# Shaping a minibinder against a DUF951 protein

Let's begin with a proline. It sits between a histidine and a cysteine, just after two lysines, in a loop of our target, a DUF951 domain-containing protein from Chloroflexota.

Here is the target: MDIKIGDTVRLKKKHPCGSYDWQIVRIGADIGIKCLQCQHRVLLPRSVFEHRVKAVISKEEPMPRKTSSELIKELEARLADLLAHWPAHSVSLHLWQQREELEEELEKLKKETGKS

And here is our starting minibinder, 94 residues long: SYAEEFIRYLEEYLMENLNEVVENLMDDDEEEMERTSKIWFDYIFDDFAEEKGLSGREAYRLLRRNRRELERERRRLFEKYIFREVRERERRRQ

Here is the predicted structure of the unmutated complex.
Amino acid sequence: MDIKIGDTVRLKKKHPCGSYDWQIVRIGADIGIKCLQCQHRVLLPRSVFEHRVKAVISKEEPMPRKTSSELIKELEARLADLLAHWPAHSVSLHLWQQREELEEELEKLKKETGKS
Amino acid sequence: SYAEEFIRYLEEYLMENLNEVVENLMDDDEEEMERTSKIWFDYIFDDFAEEKGLSGREAYRLLRRNRRELERERRRLFEKYIFREVRERERRRQ
């Protein structure tokens, strides 16, 4: 299946909030999707995601393939931005989860490229 | 503890919303049911955390410190109220 970050998809099964529509926010061994109604993020194995997709609603323009080094730098910049805007208090659960996801993906990519 | 309070909250939620949750899991195989139950768990946990006024840090720590207990209780409660009912309704449709 030809998908990329930013694509909007409709799944066969709705999120508990009632919405069927999701935006792809992560692509790897697993597919990260964000519910367009409530912004909950869900991580599905690629095979499960592909079986659940009913339609691709919109596609972002294709981007040049990034090298592992370029992807690591991009993720580090996203993590740095998240931390620069980190609230002094009252940090939401979703912010903590976003941080964990970025840190885990960076660790995984760095191990794959030999950068530790 | 908040973990015990959440487990009670989760059980009550499943009982009060049984039909909706069961219908959402219809047509899932066993592996998919397990995965969908985690999605419901996260949704219900967010509701609980908001109701208790937990900060994001407190909510995150609650989940992390109690991960094994909460995973065990999620599986137990979903099996008790939801998975068996899904399987029964699937059988009746055949």
């Amino acid at each position: 299946m030809d998908i990329k970050i930013g694509d909007t998809v409709r799944l066969k099964k709705k999120h508990p909030c009632g919405s069927y529509d999701w935006q792809i926010v992560r692509i790897g061994a697993d597919i990260g999707i964000k519910c367009l109604q409530c912004q909950h993020r869900v991580l599905l194995p690629r095979s499960v995601f592909e079986h659940r997709v009913k339609a691709v609603i919109s596609k972002e323009e294709p981007m040049p393939r990034k090298t592992s080094s370029e992807l690591i730098k991009e993720l580090e910049a996203r993590l740095a931005d998240l931390l620069a805007h980190w609230p002094a208090h009252s940090v939401s659960l979703h912010l903590w989860q976003q941080r964990e996801e970025l840190e885990e993906e960076l660790e995984k990519l760095k191990k794959e490229t030999g950068k530790s | 503890s908040y973990a015990e309070e959440f487990i009670r909250y989760l059980e009550e939620y499943l009982m009060e919303n049984l039909n909706e949750v069961v219908e959402n899991l219809m047509d899932d195989d066993e592996e998919e049911m397990e995965r969908t139950s985690k999605i419901w768990f996260d949704y219900i946990f967010d509701d609980f955390a908001e109701e208790k006024g937990l900060s994001g840090r407190e909510a995150y720590r609650l989940l992390r410190r109690n991960r094994r207990e909460l995973e065990r209780e999620r599986r137990r409660l979903f099996e008790k109220y939801i998975f068996r009912e899904v399987r029964e309704r699937e059988r009746r449709r055949q």

Every structure and binding outcome here is computed, and none is measured. All mutations are in the binder, and we compare each mutant with the parent sequence, meaning the best design so far. At the outset, the binder has no reliable placement on the target.

## Helix 3 and the target's far end

We change E to K at position 20 and Y to L at position 60, which is predicted to help binding. The binder now settles into place, with its L60, on helix 3, against target L93. Its K20, on helix 1, finds no lasting partner. Two leucines make a natural hydrophobic match, so I suspect L60, though the mutations come together. We keep both.

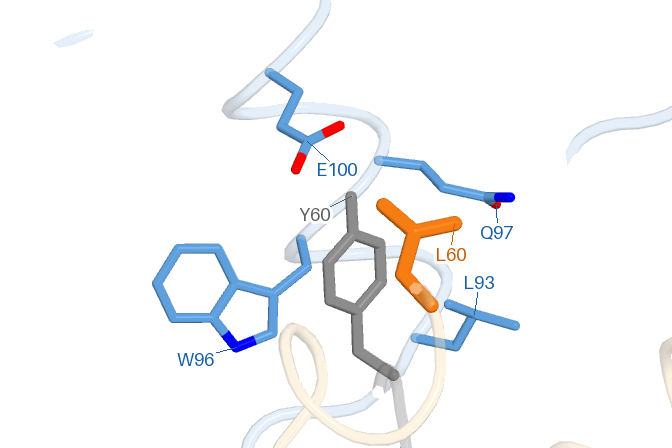
Y to L at position 60, with the old side chain gray, the new one orange, and target L93, W96, Q97 and E100 blue. These views use one predicted model apiece and draw its polar contacts as dashes; the text goes by what most predictions agree on, which may be fewer bonds.

When we introduce D to T at position 42 and G to A at position 56, the modelled complex is weaker. In the parent sequence, D42 on helix 2 grazes target H40, and G56 makes a backbone-to-backbone hydrogen bond with target V91. The mutant has no dependable placement. An added methyl group may crowd that close approach, but we can't separate the two mutations, and we drop both.

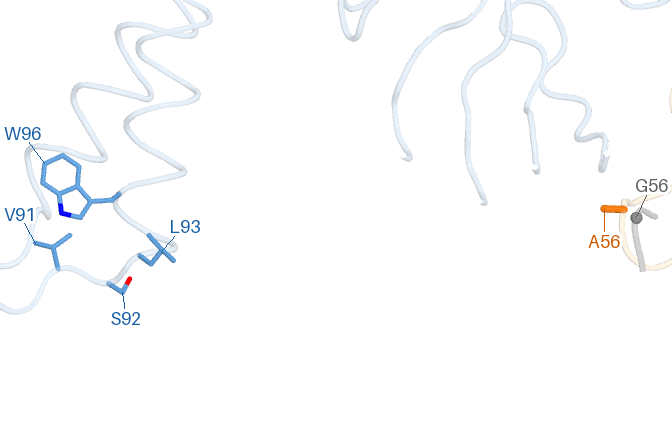
G to A at position 56, beside target V91, S92, L93 and W96.

## The basic patch and the helix 3 flank

For N to H at position 24 with R to E at position 61, the computation gives tighter binding. On helix 1, H24 preserves the asparagine's hydrogen bonds, one from its backbone to target K13 and one to the backbone of target K14. It also rests against target K13, K14 and P16, our proline. E61, like the arginine before it, has no steady contact, so the ring's broader surface is the likelier explanation. Both carry forward.

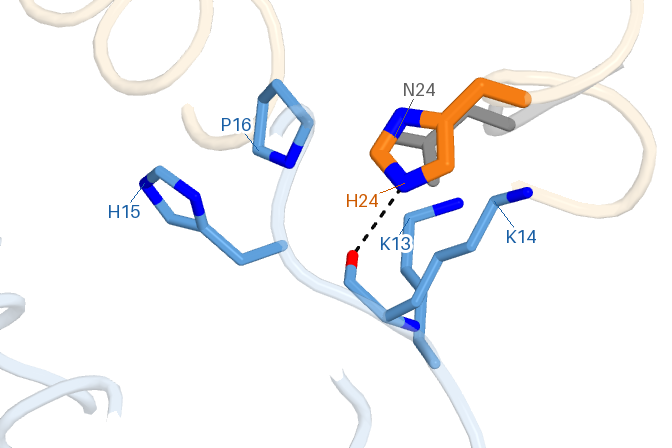
N to H at position 24, with target K13, K14, H15 and P16.

Next come T to D at position 36 and R to K at position 67, which together neither help nor hurt predicted binding. On helix 2, T36 leans on target K13, whereas D36 forms salt bridges with target K13 and R52. Binder R35 is no longer close to the like charge of that arginine, but binder H24 loses its packing on target P16. Position 67 stays out of contact. Gains and losses may cancel, and the parent sequence stands.

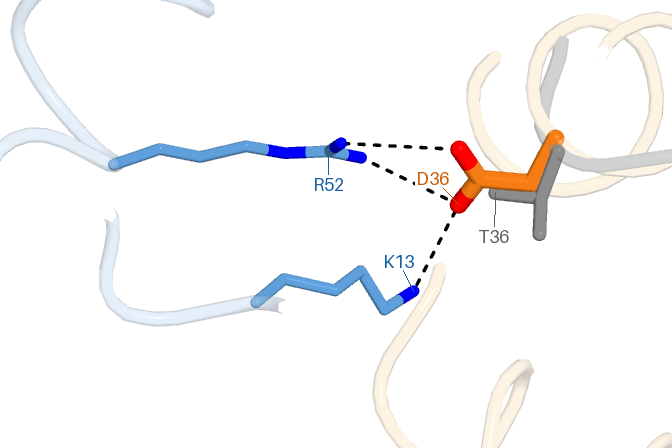
T to D at position 36, with target K13 and R52.

With E to K at position 32 and L to Y at position 60, the predicted complex is far weaker. The parent's E32 brushes target R52 and its L60 meets target L93, while the mutant cannot be placed with confidence. Lysine would bring positive charge toward an arginine, and tyrosine restores the bulky ring we started with. Either could be responsible, and we keep neither.

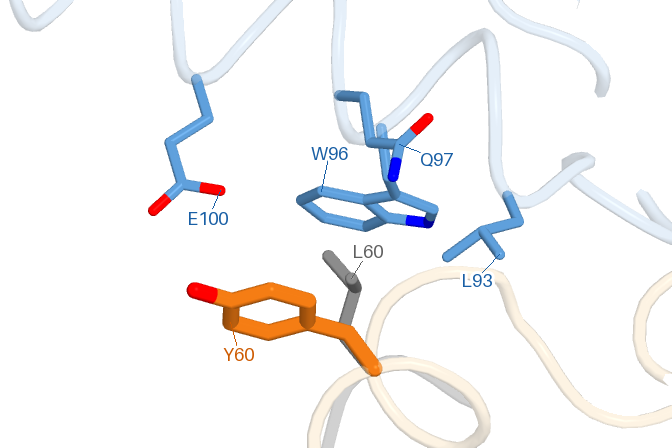
L to Y at position 60, laid onto the earlier pose beside target L93, W96, Q97 and E100.

For E to D at position 32 with R to K at position 64, computed binding is essentially unaltered. D32 turns a glancing contact with target R52 into a salt bridge. On helix 3, K64 pairs with target E100, where the arginine has no steady partner. The contacts don't explain why these new charge pairs bring no gain, and we set the mutant aside.

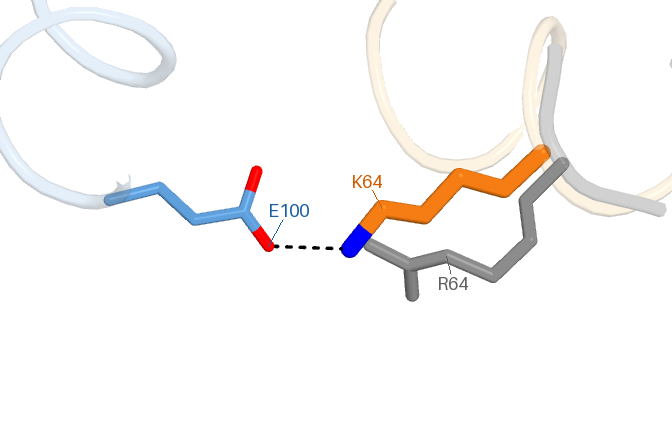
R to K at position 64, with target E100.

Now we pair E to D at position 32 with D to S at position 46, and this helps predicted binding. D32 again bridges to target R52. Farther along helix 2, the aspartate lying against target H40 becomes a serine that only skims it. Comparison with the previous mutant hints that a small, neutral residue suits this spot, though serine is never introduced alone. Both mutations join the parent sequence.

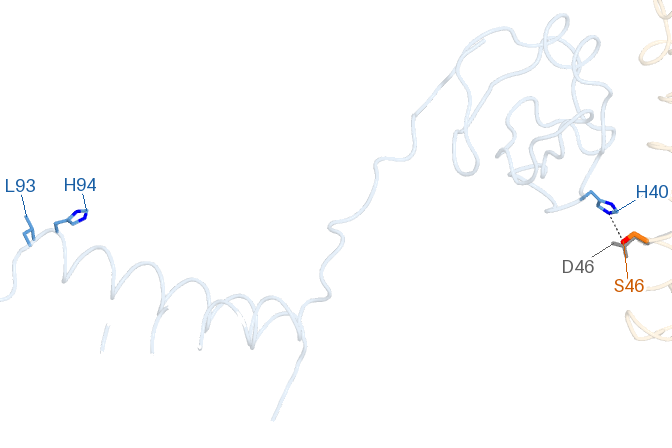
D to S at position 46, with target H40, L93 and H94.

## Around the proline loop

When L to V at position 25 and Y to W at position 43 go in, the modelled complex is far weaker. The parent's L25 has only a light contact with target K13, but its Y43, on helix 2, lies across target H15, P16 and C17. The mutant finds no convincing position. Tryptophan may be too large here, although valine, a poorer helix former, could contribute. We discard both.

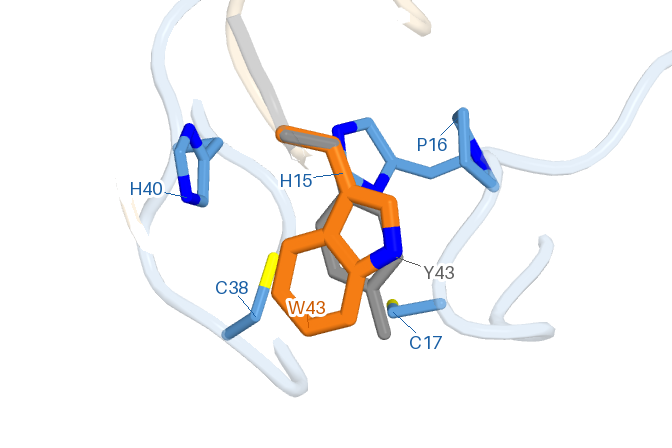
Y to W at position 43, laid onto the earlier pose with target H15, P16, C17, C38 and H40.

For Y to S at position 43 alone, the computation gives far weaker binding. The ring covering target H15, P16 and C17 is gone, and so is any reliable placement. Here we can pin the loss on one position, presumably because serine offers a hydroxyl without the broad packing surface. Tyrosine stays.

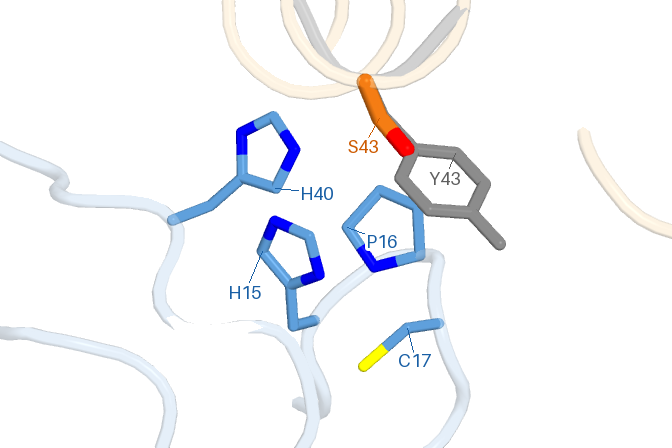
Y to S at position 43, laid onto the earlier pose with target H15, P16, C17 and H40.

We try L to Y at position 25 with S to D at position 46, which hurts predicted binding badly. Y25 grazes target K13 just as leucine does, and D46 returns to lying against target H40. Elsewhere, binder D32 loses its bridge to target R52, and binder T36 comes off target K13. Closer contact at one end of helix 2 may cost contact at the other, but neither mutation is isolated. We keep neither.

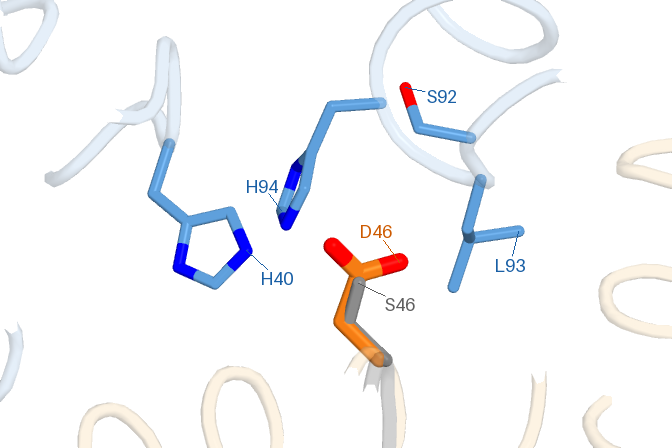
S to D at position 46, with the old binder laid onto the new pose near target H40, S92, L93 and H94.

## The lysines and the neighboring strand

Introduce D to W at position 28 and R to M at position 35, and the predicted complex is far weaker. D28, in a binder loop, forms a salt bridge with target K13; tryptophan replaces that with packing on target K13 and H51. On helix 2, M35 retains the arginine's contacts with target L44 and P45 without putting positive charge near target R52, which gains a hydrogen bond from binder T36. Those last changes look harmless, so I suspect the lost salt bridge. The parent sequence stands.

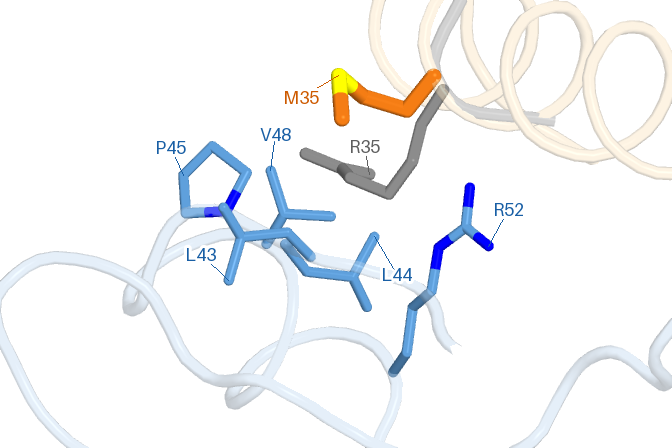
R to M at position 35, with the old binder laid onto the new pose near target L44, P45, V48 and R52.

For H to N at position 24 with R to I at position 35, computed binding is about the same. N24 keeps the hydrogen bonds but rests on target K13 in place of K14 and P16. I35 meets target P45 and V48 in place of L44 and P45, and removes the like charge near target R52. That arginine gains a salt bridge from binder D28 and a hydrogen bond from binder T36. Meanwhile, target K13 loses its packing with T36 and gains a hydrogen bond from the backbone of binder M26. It looks like an even trade, and we don't adopt it.

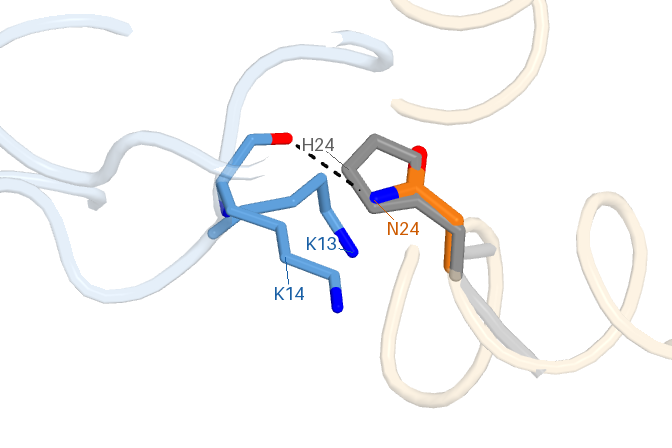
H to N at position 24, with the old binder laid onto the new pose beside target K13 and K14.

## Along the face of helix 2

Now take T to R at position 36 with Y to S at position 43, which greatly hurts predicted binding. The parent's T36 leans on target K13 and its Y43 covers the proline loop; the mutant has no trustworthy placement. Arginine might be repelled by the basic patch, but this serine already causes a large loss alone, so we learn little about position 36. Neither is retained.

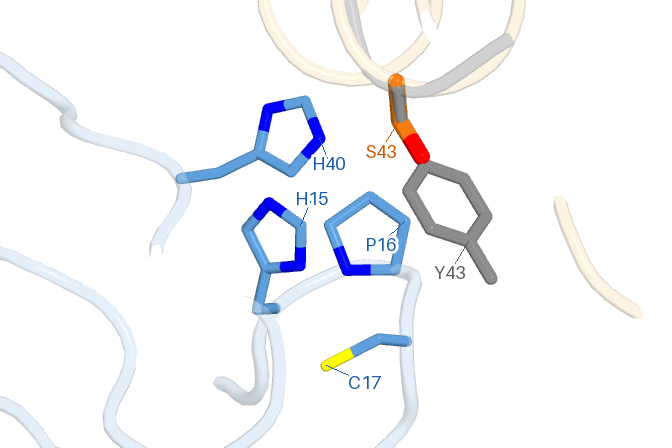
Y to S at position 43 in this double mutant, laid onto the earlier pose with target H15, P16, C17 and H40.

With D to M at position 28 and Y to R at position 43, the modelled complex is far weaker. Methionine cannot replace the salt bridge to target K13, and a flexible, charged arginine is probably a poor substitute for a ring over target H15, P16 and C17. The binder's position becomes uncertain, and we drop both.

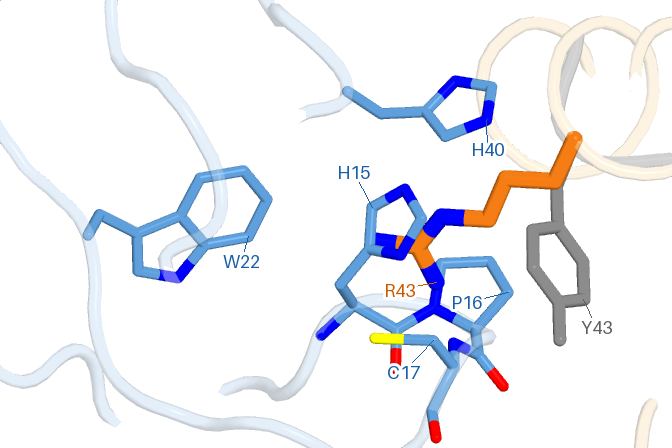
Y to R at position 43, laid onto the earlier pose with target H15, P16, C17, W22 and H40.

For I to H at position 39 alone, we compute far weaker binding. Isoleucine nestles against target P16 and V42, and with histidine the binder no longer docks convincingly. A polar, flat ring apparently suits this nonpolar spot much less than a branched hydrocarbon does. Isoleucine stays.

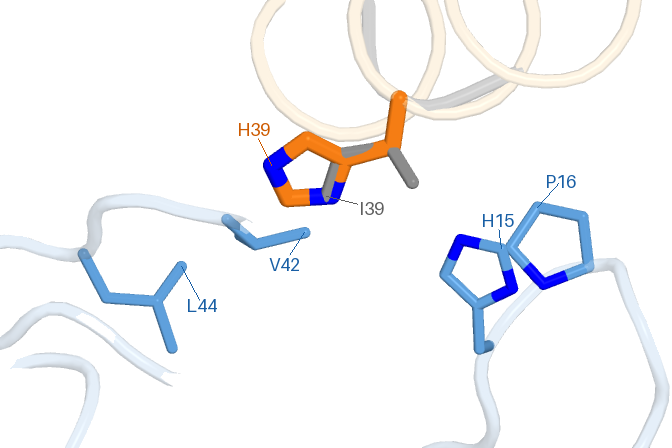
I to H at position 39, laid onto the earlier pose with target H15, P16, V42 and L44.

We evaluate T to D at position 36 on its own, and it helps predicted binding. Simple packing on target K13 becomes salt bridges with target K13 and R52, plausibly because a carboxylate complements both positive charges. Remember that the same bridges bring no net gain alongside R to K at position 67. That mutant also lacks D32 and S46, so the benefit seems to depend on context. We keep the aspartate.

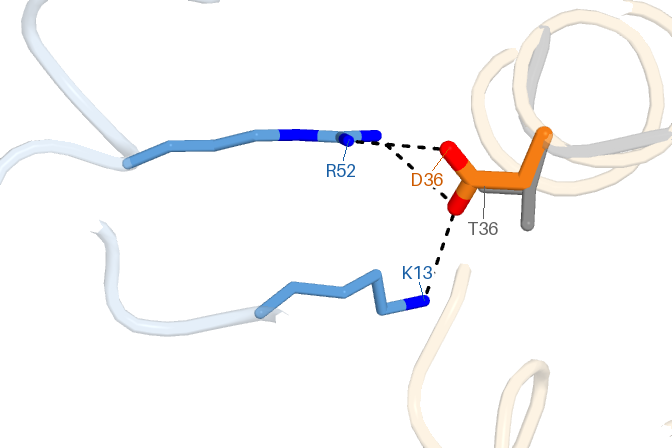
T to D at position 36, with the old binder laid onto the new pose beside target K13 and R52.

## The whole interface

That mutant is our best design overall, with predicted binding far better than at the start and a confidently modelled interface. It carries K20, H24, D32, D36, S46, L60 and E61.

Here is its sequence: SYAEEFIRYLEEYLMENLNKVVEHLMDDDEEDMERDSKIWFDYIFSDFAEEKGLSGREALELLRRNRRELERERRRLFEKYIFREVRERERRRQ

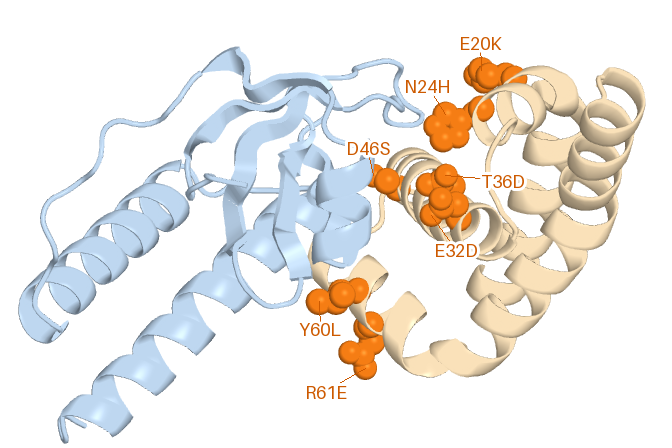
The final complex, with the target pale blue, the binder pale orange, and side chains that differ from the start as orange spheres.

So what does this target want? Around its proline, the predictions favor close packing: a tyrosine at binder position 43 across target H15, P16 and C17, and an isoleucine at 39 against target P16 and V42. Single mutations support both. Binder W40 also rests on the proline, though it is untested.

At target K13 and R52, they favor negative charge, supplied by aspartates at binder positions 28, 32 and 36, with the most direct evidence at 36. Nearby, position 24 suits a hydrogen-bonding side chain such as histidine, and position 35 offers hydrocarbon surface to target L44, P45 and V48.

More tentatively, they favor serine at 46, which now hydrogen-bonds to target H40, glycine at 56 against the backbone of target V91, and leucine at 60 against target L93. Binder R57 on target W96 and binder R64 paired with target E100 complete that flank.

The predictions argue against replacing the tyrosine at 43 or putting histidine at 39. Paired mutations also caution against losing the acid at 28, placing a positive charge at 32, or adding bulk at 56 and 60.